# Refining a nanobody against an anti-sigma factor antagonist

The target is a bacterial anti-sigma factor antagonist.

Target sequence: MMEHTLEFEERQEGTVTVLMLKGSLDAATAPNLKRHSDVLSNASKSQLVVDLGGLTLIDSSGVGALVGLGKRVRSANGDLRFARPNGQPAEIFKLLRLDRAFEVFDTLDDAVKKFSARG

Starting nanobody, numbered sequentially like the target: QVQLVESGGGLVQAGGSLRLSCAASGITSIFASMAWYRQDPGKQRALVARISSRGRTKYDDSVKGRFTISRDNAKNTVHLQMNSLKPEDTAVYYCNAFDLDEITEYWGQGTQVTVSS

Computed backbone of the complex, before any changes:
């Protein structure tokens, strides 16, 4: 059985909050992300990037957690973007067409820099 | 049950304008995004313009400055103002909408735009 672990780190890049994920986002670990999301300040939700670079696995519970985070961010009048999906998570994002609901970037740098872009 | 219905296509001379409209029915929530795609024979649909529920827009480079996408969230409608039309803009244009609550997309039936030289 694969170990069900999710690690995450939050840091600031100017006015942009970056939440970096590592490991697996699934039914066992999605509650951890939800708990972290529940304590994010409105300032952190204003410009939020979720970095998927270290994420190796996501299932339907994990997708639900990310979608739920996105809806909470938008309710707080914020903006959520994703960076660096790869491997299986990238395949899931493509399958579900999540790039039509969220901006998704190949690099973390682009996700952060383009918050100031118009639109 | 969700339906997207396009209108406003047709024949127009180069340099002219058209306004495409798309209305959604069978839904009570606001789509996370609405978009216009085009399809050329034998090719996959390609994005022309997308607009988020918050009004953020993205355009294909070939239409920037000539096309404007807009939406009315209360009516779940999207419009594409097509100015300075070129024969190369000739295609079937499709309305697209993404429902984040169901994590799914919907397509319209398409409307033909033909630009004669």
């Amino acid at each position: 059985m694969m170990e069900h672990t999710l690690e995450f780190e939050e840091r600031q890049e100017g006015t942009v909050t970056v939440l970096m994920l590592k490991g697996s986002l699934d039914a066992a670990t999605a509650p951890n992300l939800k708990r972290h999301s529940d304590v994010l300040s409105n300032a952190s939700k204003s410009q939020l990037v979720v970095d998927l670079g270290g994420l190796t696995l996501i299932d339907s519970s994990g997708v639900g957690a990310l979608v739920g985070l996105g809806k909470r961010v938008r309710s707080a009048n914020g903006d959520l973007r994703f960076a660096r999906p790869n491997g299986q998570p990238a395949e899931i994002f493509k399958l579900l067409r999540l790039d039509r609901a969220f901006e998704v970037f190949d690099t973390l740098d682009d996700a952060v820099k383009k918050f100031s872009a118009r639109g | 049950q969700v339906q997207l219905v396009e209108s406003g296509g047709g024949l127009v001379q180069a340099g002219g304008s058209l306004r495409l409209s798309c209305a959604a029915s069978g839904i009570t929530s606001i789509f996370a995004s609405m978009a216009w795609y085009r399809q050329d024979p034998g090719k996959q649909r390609a994005l022309v313009a997308r607009i988020s529920s918050r009004g953020r827009t993205k355009y294909d480079d070939s239409v920037k400055g000539r096309f404007t996408i807009s939406r009315d969230n209360a009516k779940n409608t999207v419009h594409l103002q097509m100015n300075s039309l070129k024969p190369e803009d000739t295609a079937v244009y499709y309305c697209n909408a993404f429902d984040l609550d169901e994590i799914t997309e919907y397509w319209g039936q398409g409307t033909q735009v033909t630009v004669s030289s």

All structures and binding effects here are computed, not measured, and may be mistaken.

## Round 1: F31I and T57I

The binder's F31, in CDR1, has no lasting target contact, and T57, in CDR2, only grazes target G119. Say we make both isoleucine: gain, loss or no real change?

A predicted gain, so the pair becomes the baseline. Neither isoleucine steadily touches the target, but binder I30 now meets target K71 and binder I103 meets target V67, while binder R56 stops leaning on G119. The benefit may be indirect, through how the loops settle.

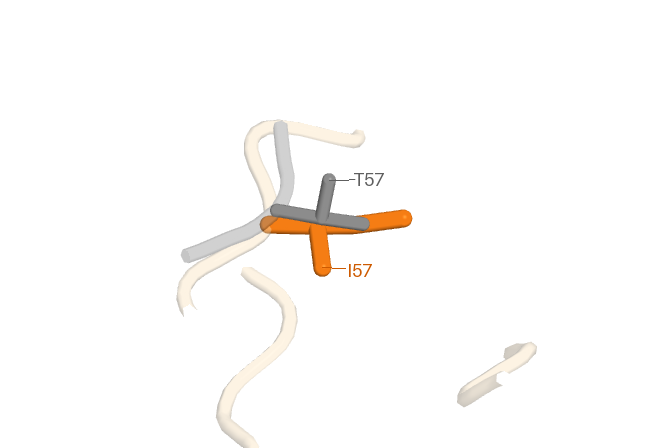
T57I has no target residue near enough to draw; close-ups show old side chains in gray, new ones in orange and target residues in blue. Throughout, dashed lines are the polar contacts of just the one model drawn; a bond that most other predictions lack is treated as absent in the text.

## Round 2: S33F and L100I

Binder S33, in CDR1, hydrogen-bonds to the backbone of target R100. Binder L100, in CDR3, rests against target V67, K71 and F102. Do S33F and L100I enhance binding?

No, predicted binding falls sharply, and the nanobody has no reliable placement. Phenylalanine cannot make serine's hydrogen bond, and isoleucine branches earlier than leucine, so either might spoil the fit.

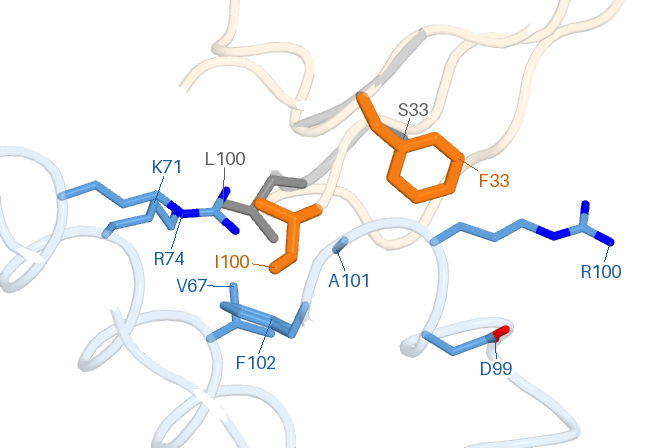
L100I and S33F, overlaid on the baseline pose near target V67, K71, R100 and F102.

## Round 3: R50G and F98H

Binder R50, in CDR2, lies against target R100 despite their matching charges. Binder F98, in CDR3, contacts target R97, R100 and A101. Should R50G and F98H go forward?

No; they are predicted to undermine binding badly, leaving the pose uncertain. Any relief from charge repulsion may be outweighed by losing arginine's packing or by trading phenylalanine for a smaller, polar ring.

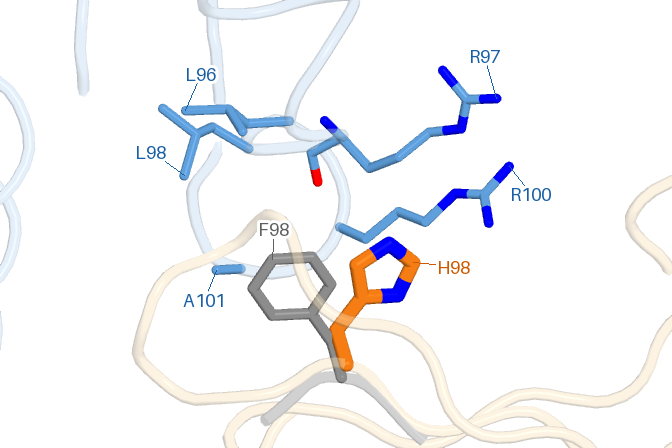
F98H, overlaid on the baseline pose near target R97, R100 and A101.

## Round 4: N96G and L100T

In CDR3, binder N96 brushes target R100, and L100 covers target V67, K71 and F102. Where does the N96G and L100T variant land relative to the baseline?

Far below it in predicted binding, with no trustworthy pose. Threonine offers less hydrophobic surface than leucine, and glycine could loosen the base of the loop.

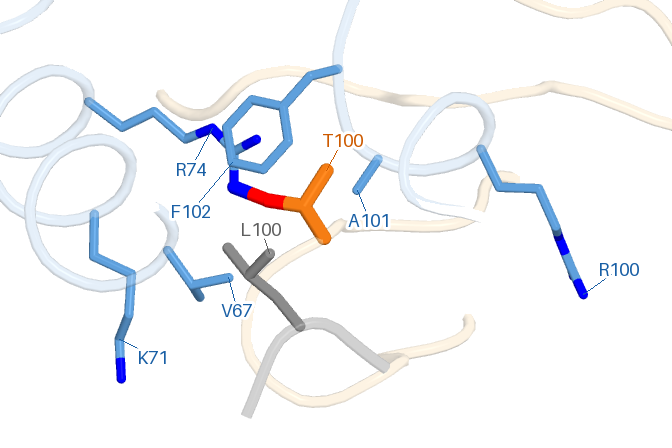
L100T beside target V67, K71 and F102.

## Round 5: S53W and I103E

Binder S53, in CDR2, just reaches target R74, while I103, in CDR3, sits against target V67 and L96. Say we introduce S53W and I103E: what happens to binding?

A large predicted loss. W53 lies against R74 and binder E105 adds packing with target R100, but E103 keeps only V67, and binder I30 leaves target K71. A charge beside that hydrophobic patch is plausibly costly, though tryptophan's bulk could matter too.

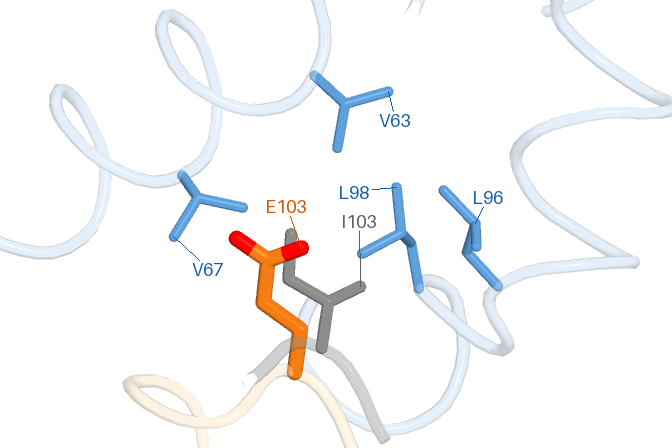
I103E beside target V63, V67, L96 and L98.

## Round 6: F98V and L100W

Binder F98 contacts target R97, R100 and A101, and binder L100 contacts target V67, K71 and F102. Does shrinking one with F98V and enlarging the other with L100W improve binding?

No, the prediction is much worse and the docking unresolved. Both positions remain hydrophobic, which suggests that shape matters at one or both.

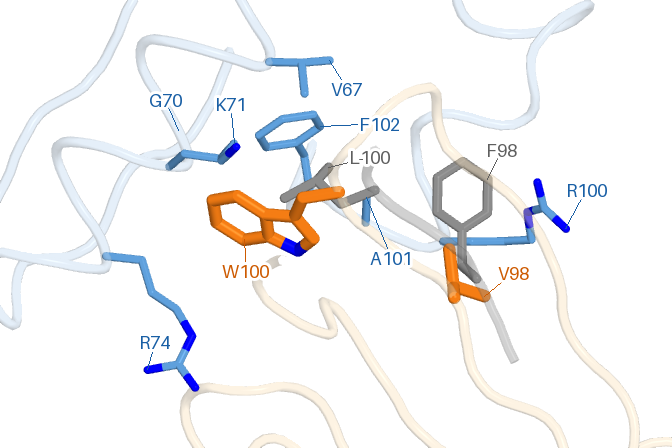
L100W and F98V among target V67, K71, R100, A101 and F102.

## Round 7: S33D and R54Q

Binder S33 and R54 (CDR2) hydrogen-bond to the target backbone at R100 and G78, respectively. Are S33D and R54Q worth keeping?

No; they seem to weaken predicted binding greatly. Yet D33 forms a salt bridge with target R100, binder N96 gains a hydrogen bond to it, and Q54 retains the G78 bond. Losing serine's backbone bond may contribute, but the contacts do not readily explain so large a drop.

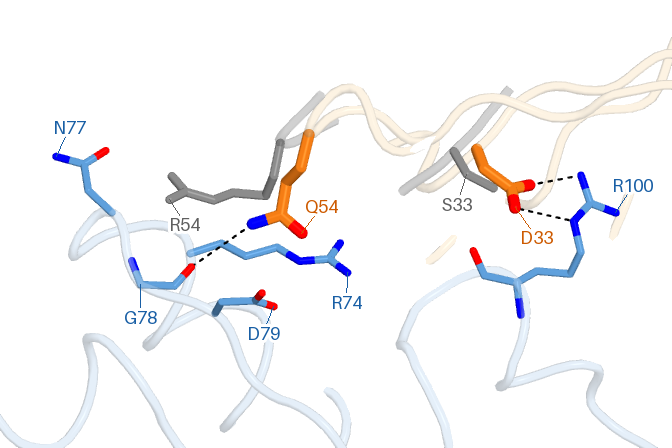
R54Q and S33D near target R74, G78, D79 and R100.

## Round 8: R56S and E105N

Binder R56, in CDR2, makes salt bridges with target D79 and E103, touches R118 and sits near the like-charged R81. Binder E105, in CDR3, pairs with target R100. Where do R56S and E105N leave the design?

Far below the baseline in the prediction, without a dependable pose. Both replacements remove charges that formed salt bridges, and their effects cannot be separated.

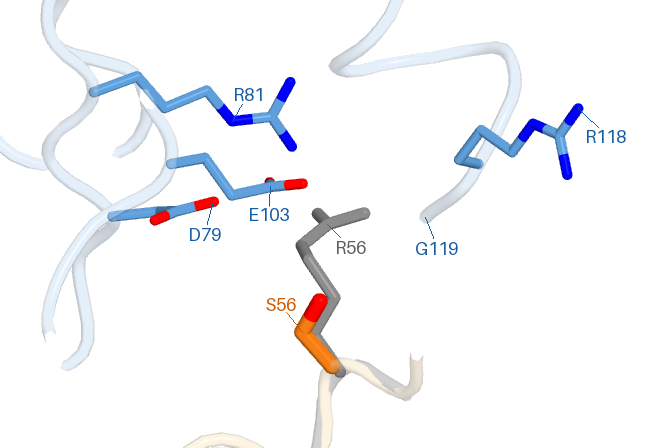
R56S, overlaid on the baseline pose near target D79, R81 and E103.

## Round 9: R56T and E105N

Say we combine R56T with E105N, again giving up the binder's bridges to target D79, E103 and R100. Gain, loss or no change?

A heavy predicted loss, with the placement again unclear. The shared E105N is a reasonable suspect, since asparagine cannot balance target R100's charge, but it is never tested alone.

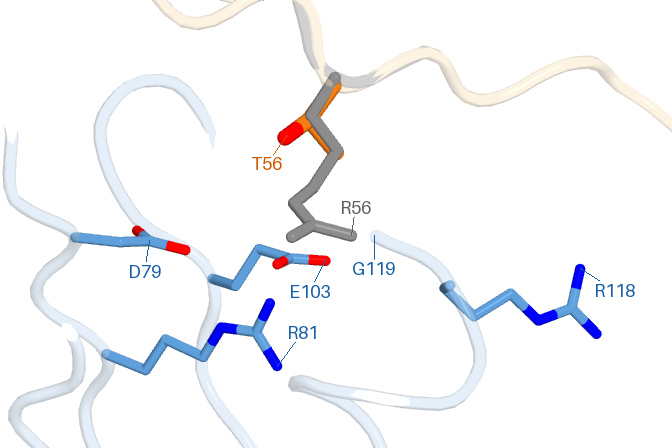
R56T, overlaid on the baseline pose near target D79, R81 and E103.

## Round 10: A32V and R56Y

Binder A32, in CDR1, nestles against target A101, while binder R56 bridges to target D79 and E103. Do A32V and R56Y strengthen binding?

No, modelled binding drops steeply and no convincing pose emerges. Valine may crowd a close alanine-to-alanine contact, or tyrosine's ring may fit poorly.

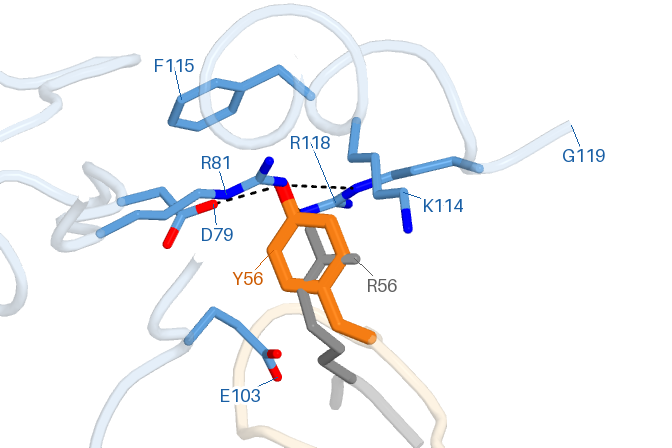
R56Y beside target D79, R81, E103 and R118.

## Round 11: F98W and D101N

In CDR3, binder F98 lies against target R97, R100 and A101, and binder D101 forms a salt bridge with target K71. Should F98W and D101N be adopted?

No; binding is predicted to suffer greatly. W98 keeps the old contacts, reaches target L98 and hydrogen-bonds to R97's backbone. However, N101 holds K71 by only a hydrogen bond, and binder I103 loses target L96. The larger ring may displace the loop, or the missing charge may matter.

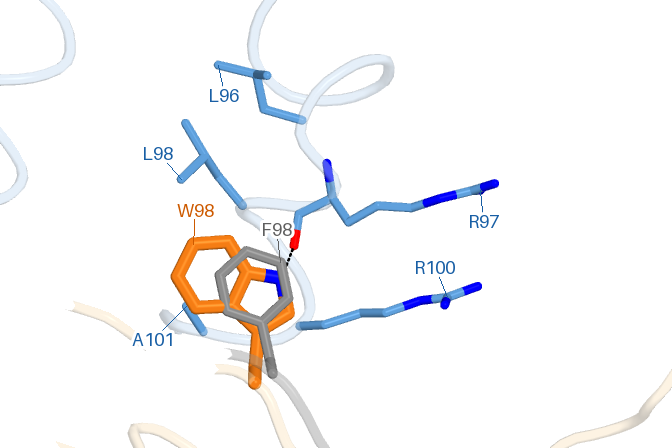
F98W beside target R97, L98, R100 and A101.

## Round 12: R50Y and L100E

Binder R50 adjoins the like-charged target R100, and binder L100 rests on target V67, K71 and F102. How do R50Y and L100E compare with the baseline?

They are predicted to fall below it. Y50 still touches R100, while E100 trades leucine's contacts for target A101 and a salt bridge with R74. Binder S33 and Y37 gain hydrogen bonds, but binder I30 and A32 lose their packing. The polar gains apparently fail to repay the lost hydrophobic fit.

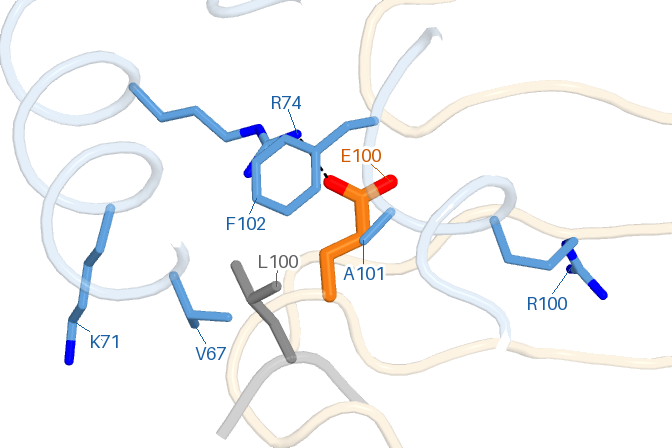
L100E beside target V67, K71, R74, A101 and F102.

## Round 13: S52T and R56G

Binder S52, in CDR2, has no persistent target contact, whereas R56 bridges to target D79 and E103 near R81. Say we engineer in S52T and R56G: does binding rise, fall or hold?

It is predicted to rise, and this pair joins the baseline. T52 skims target R74, A101 and E103, and G56 only grazes E103. Target R74 gains hydrogen bonds from binder S53 and the A32 backbone, plus packing from binder R54, although binder I103 eases off target V67.

CDR2 may be settling closer around R74. Neither replacement can take sole credit, but R56's salt bridges appear dispensable in this combination.

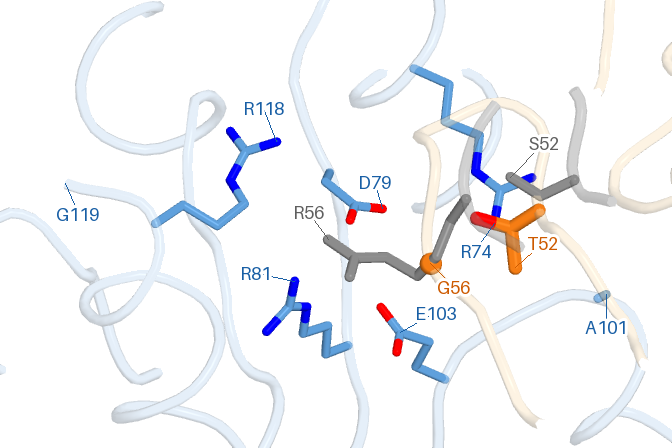
R56G and S52T near target R74, D79, A101 and E103.

## Round 14: S33T and F98W

Binder S33 bonds to target R100's backbone, and binder F98 contacts target R97, R100 and A101. Do the slightly larger S33T and F98W enhance binding?

No, predicted binding is far weaker. T33 keeps the bond and touches A101, and W98 again adds target L98 and the R97 backbone. But binder R54 loses its hold on target R74 and G78, and binder R50 no longer has its charge close to R100. Added bulk may shift the nanobody enough to loosen CDR2.

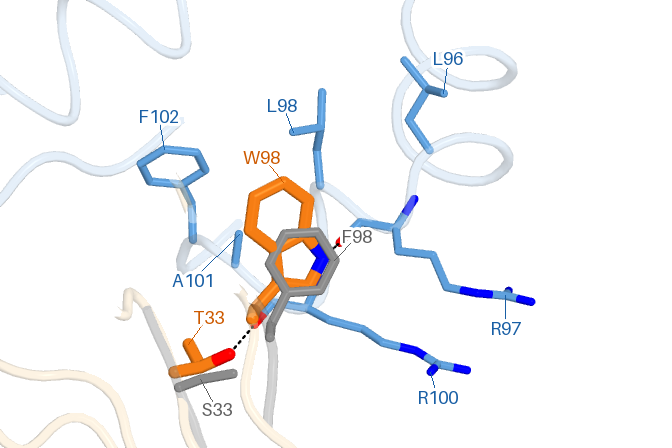
F98W and S33T near target R97, L98, R100 and A101.

## Round 15: S33L and F98L

S33L removes the binder hydroxyl that bonds to target R100's backbone, and F98L removes the ring beside target R97, R100 and A101. Should these leucines go forward?

No; they are predicted to damage binding severely, and the pose becomes doubtful. The hydrogen bond, the flat aromatic surface or both may be needed.

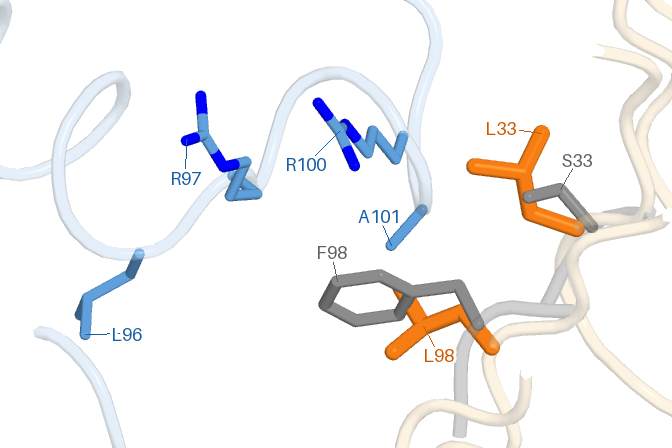
F98L and S33L, overlaid on the baseline pose near target R97, R100 and A101.

## Round 16: S53I and I103V

Binder S53 now hydrogen-bonds to target R74, and binder I103 lightly touches target V63, V67, L96 and L98. Where does the S53I and I103V variant land?

Far below the baseline, by prediction. I53 merely rests against R74, and V103 grazes only L96. The binder picks up contacts with target N77 and A101, but its A32 backbone loses R74, and its I30 and L100 both leave target K71. Undoing the hydrogen bonds around R74 is a plausible cause, though valine's shorter reach may contribute.

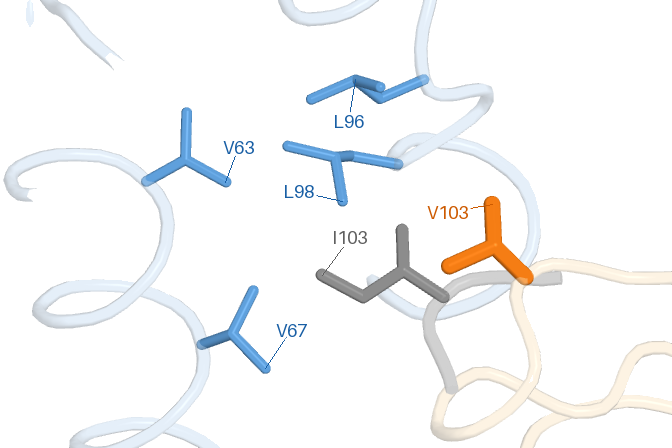
I103V beside target V63, V67, L96 and L98.

## What this target wants

The best design comes from round 13 and carries F31I, S52T, R56G and T57I. Its predicted binding is far better than the starting nanobody's, with a confidently modelled interface.

Final sequence: QVQLVESGGGLVQAGGSLRLSCAASGITSIIASMAWYRQDPGKQRALVARITSRGGIKYDDSVKGRFTISRDNAKNTVHLQMNSLKPEDTAVYYCNAFDLDEITEYWGQGTQVTVSS

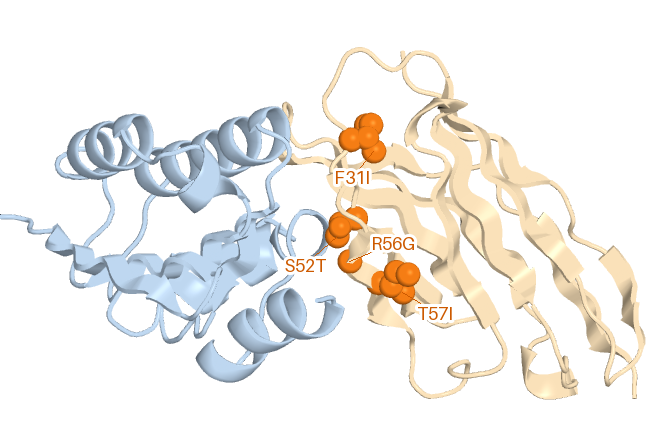
The final complex, with the target pale blue, the binder pale orange and changed side chains as orange spheres.

The predictions favor surrounding target R100 with a small hydrogen-bond donor at binder S33, a hydrogen bond from framework Y37, packing from R50 and F98, and a negative charge at E105. Target V67, K71 and F102 suit leucine at binder position 100, with binder I30 and the acidic D101 also holding K71. Target R74 favors hydrogen bonds from binder S53 and the A32 backbone, while binder R54 lies alongside and bonds to the backbone of target N77 and G78.

Replacements always come in pairs here, so individual preferences remain inferences. Still, the predictions argue against enlarging binder positions 32, 33 or 53, reshaping F98 or L100, neutralizing D101 or E105, and making I103 charged or shorter. They favor preserving the CDR3 fit and adjusting residues at its margins in CDR1 and CDR2, over adding bulk or salt bridges in the center of the interface.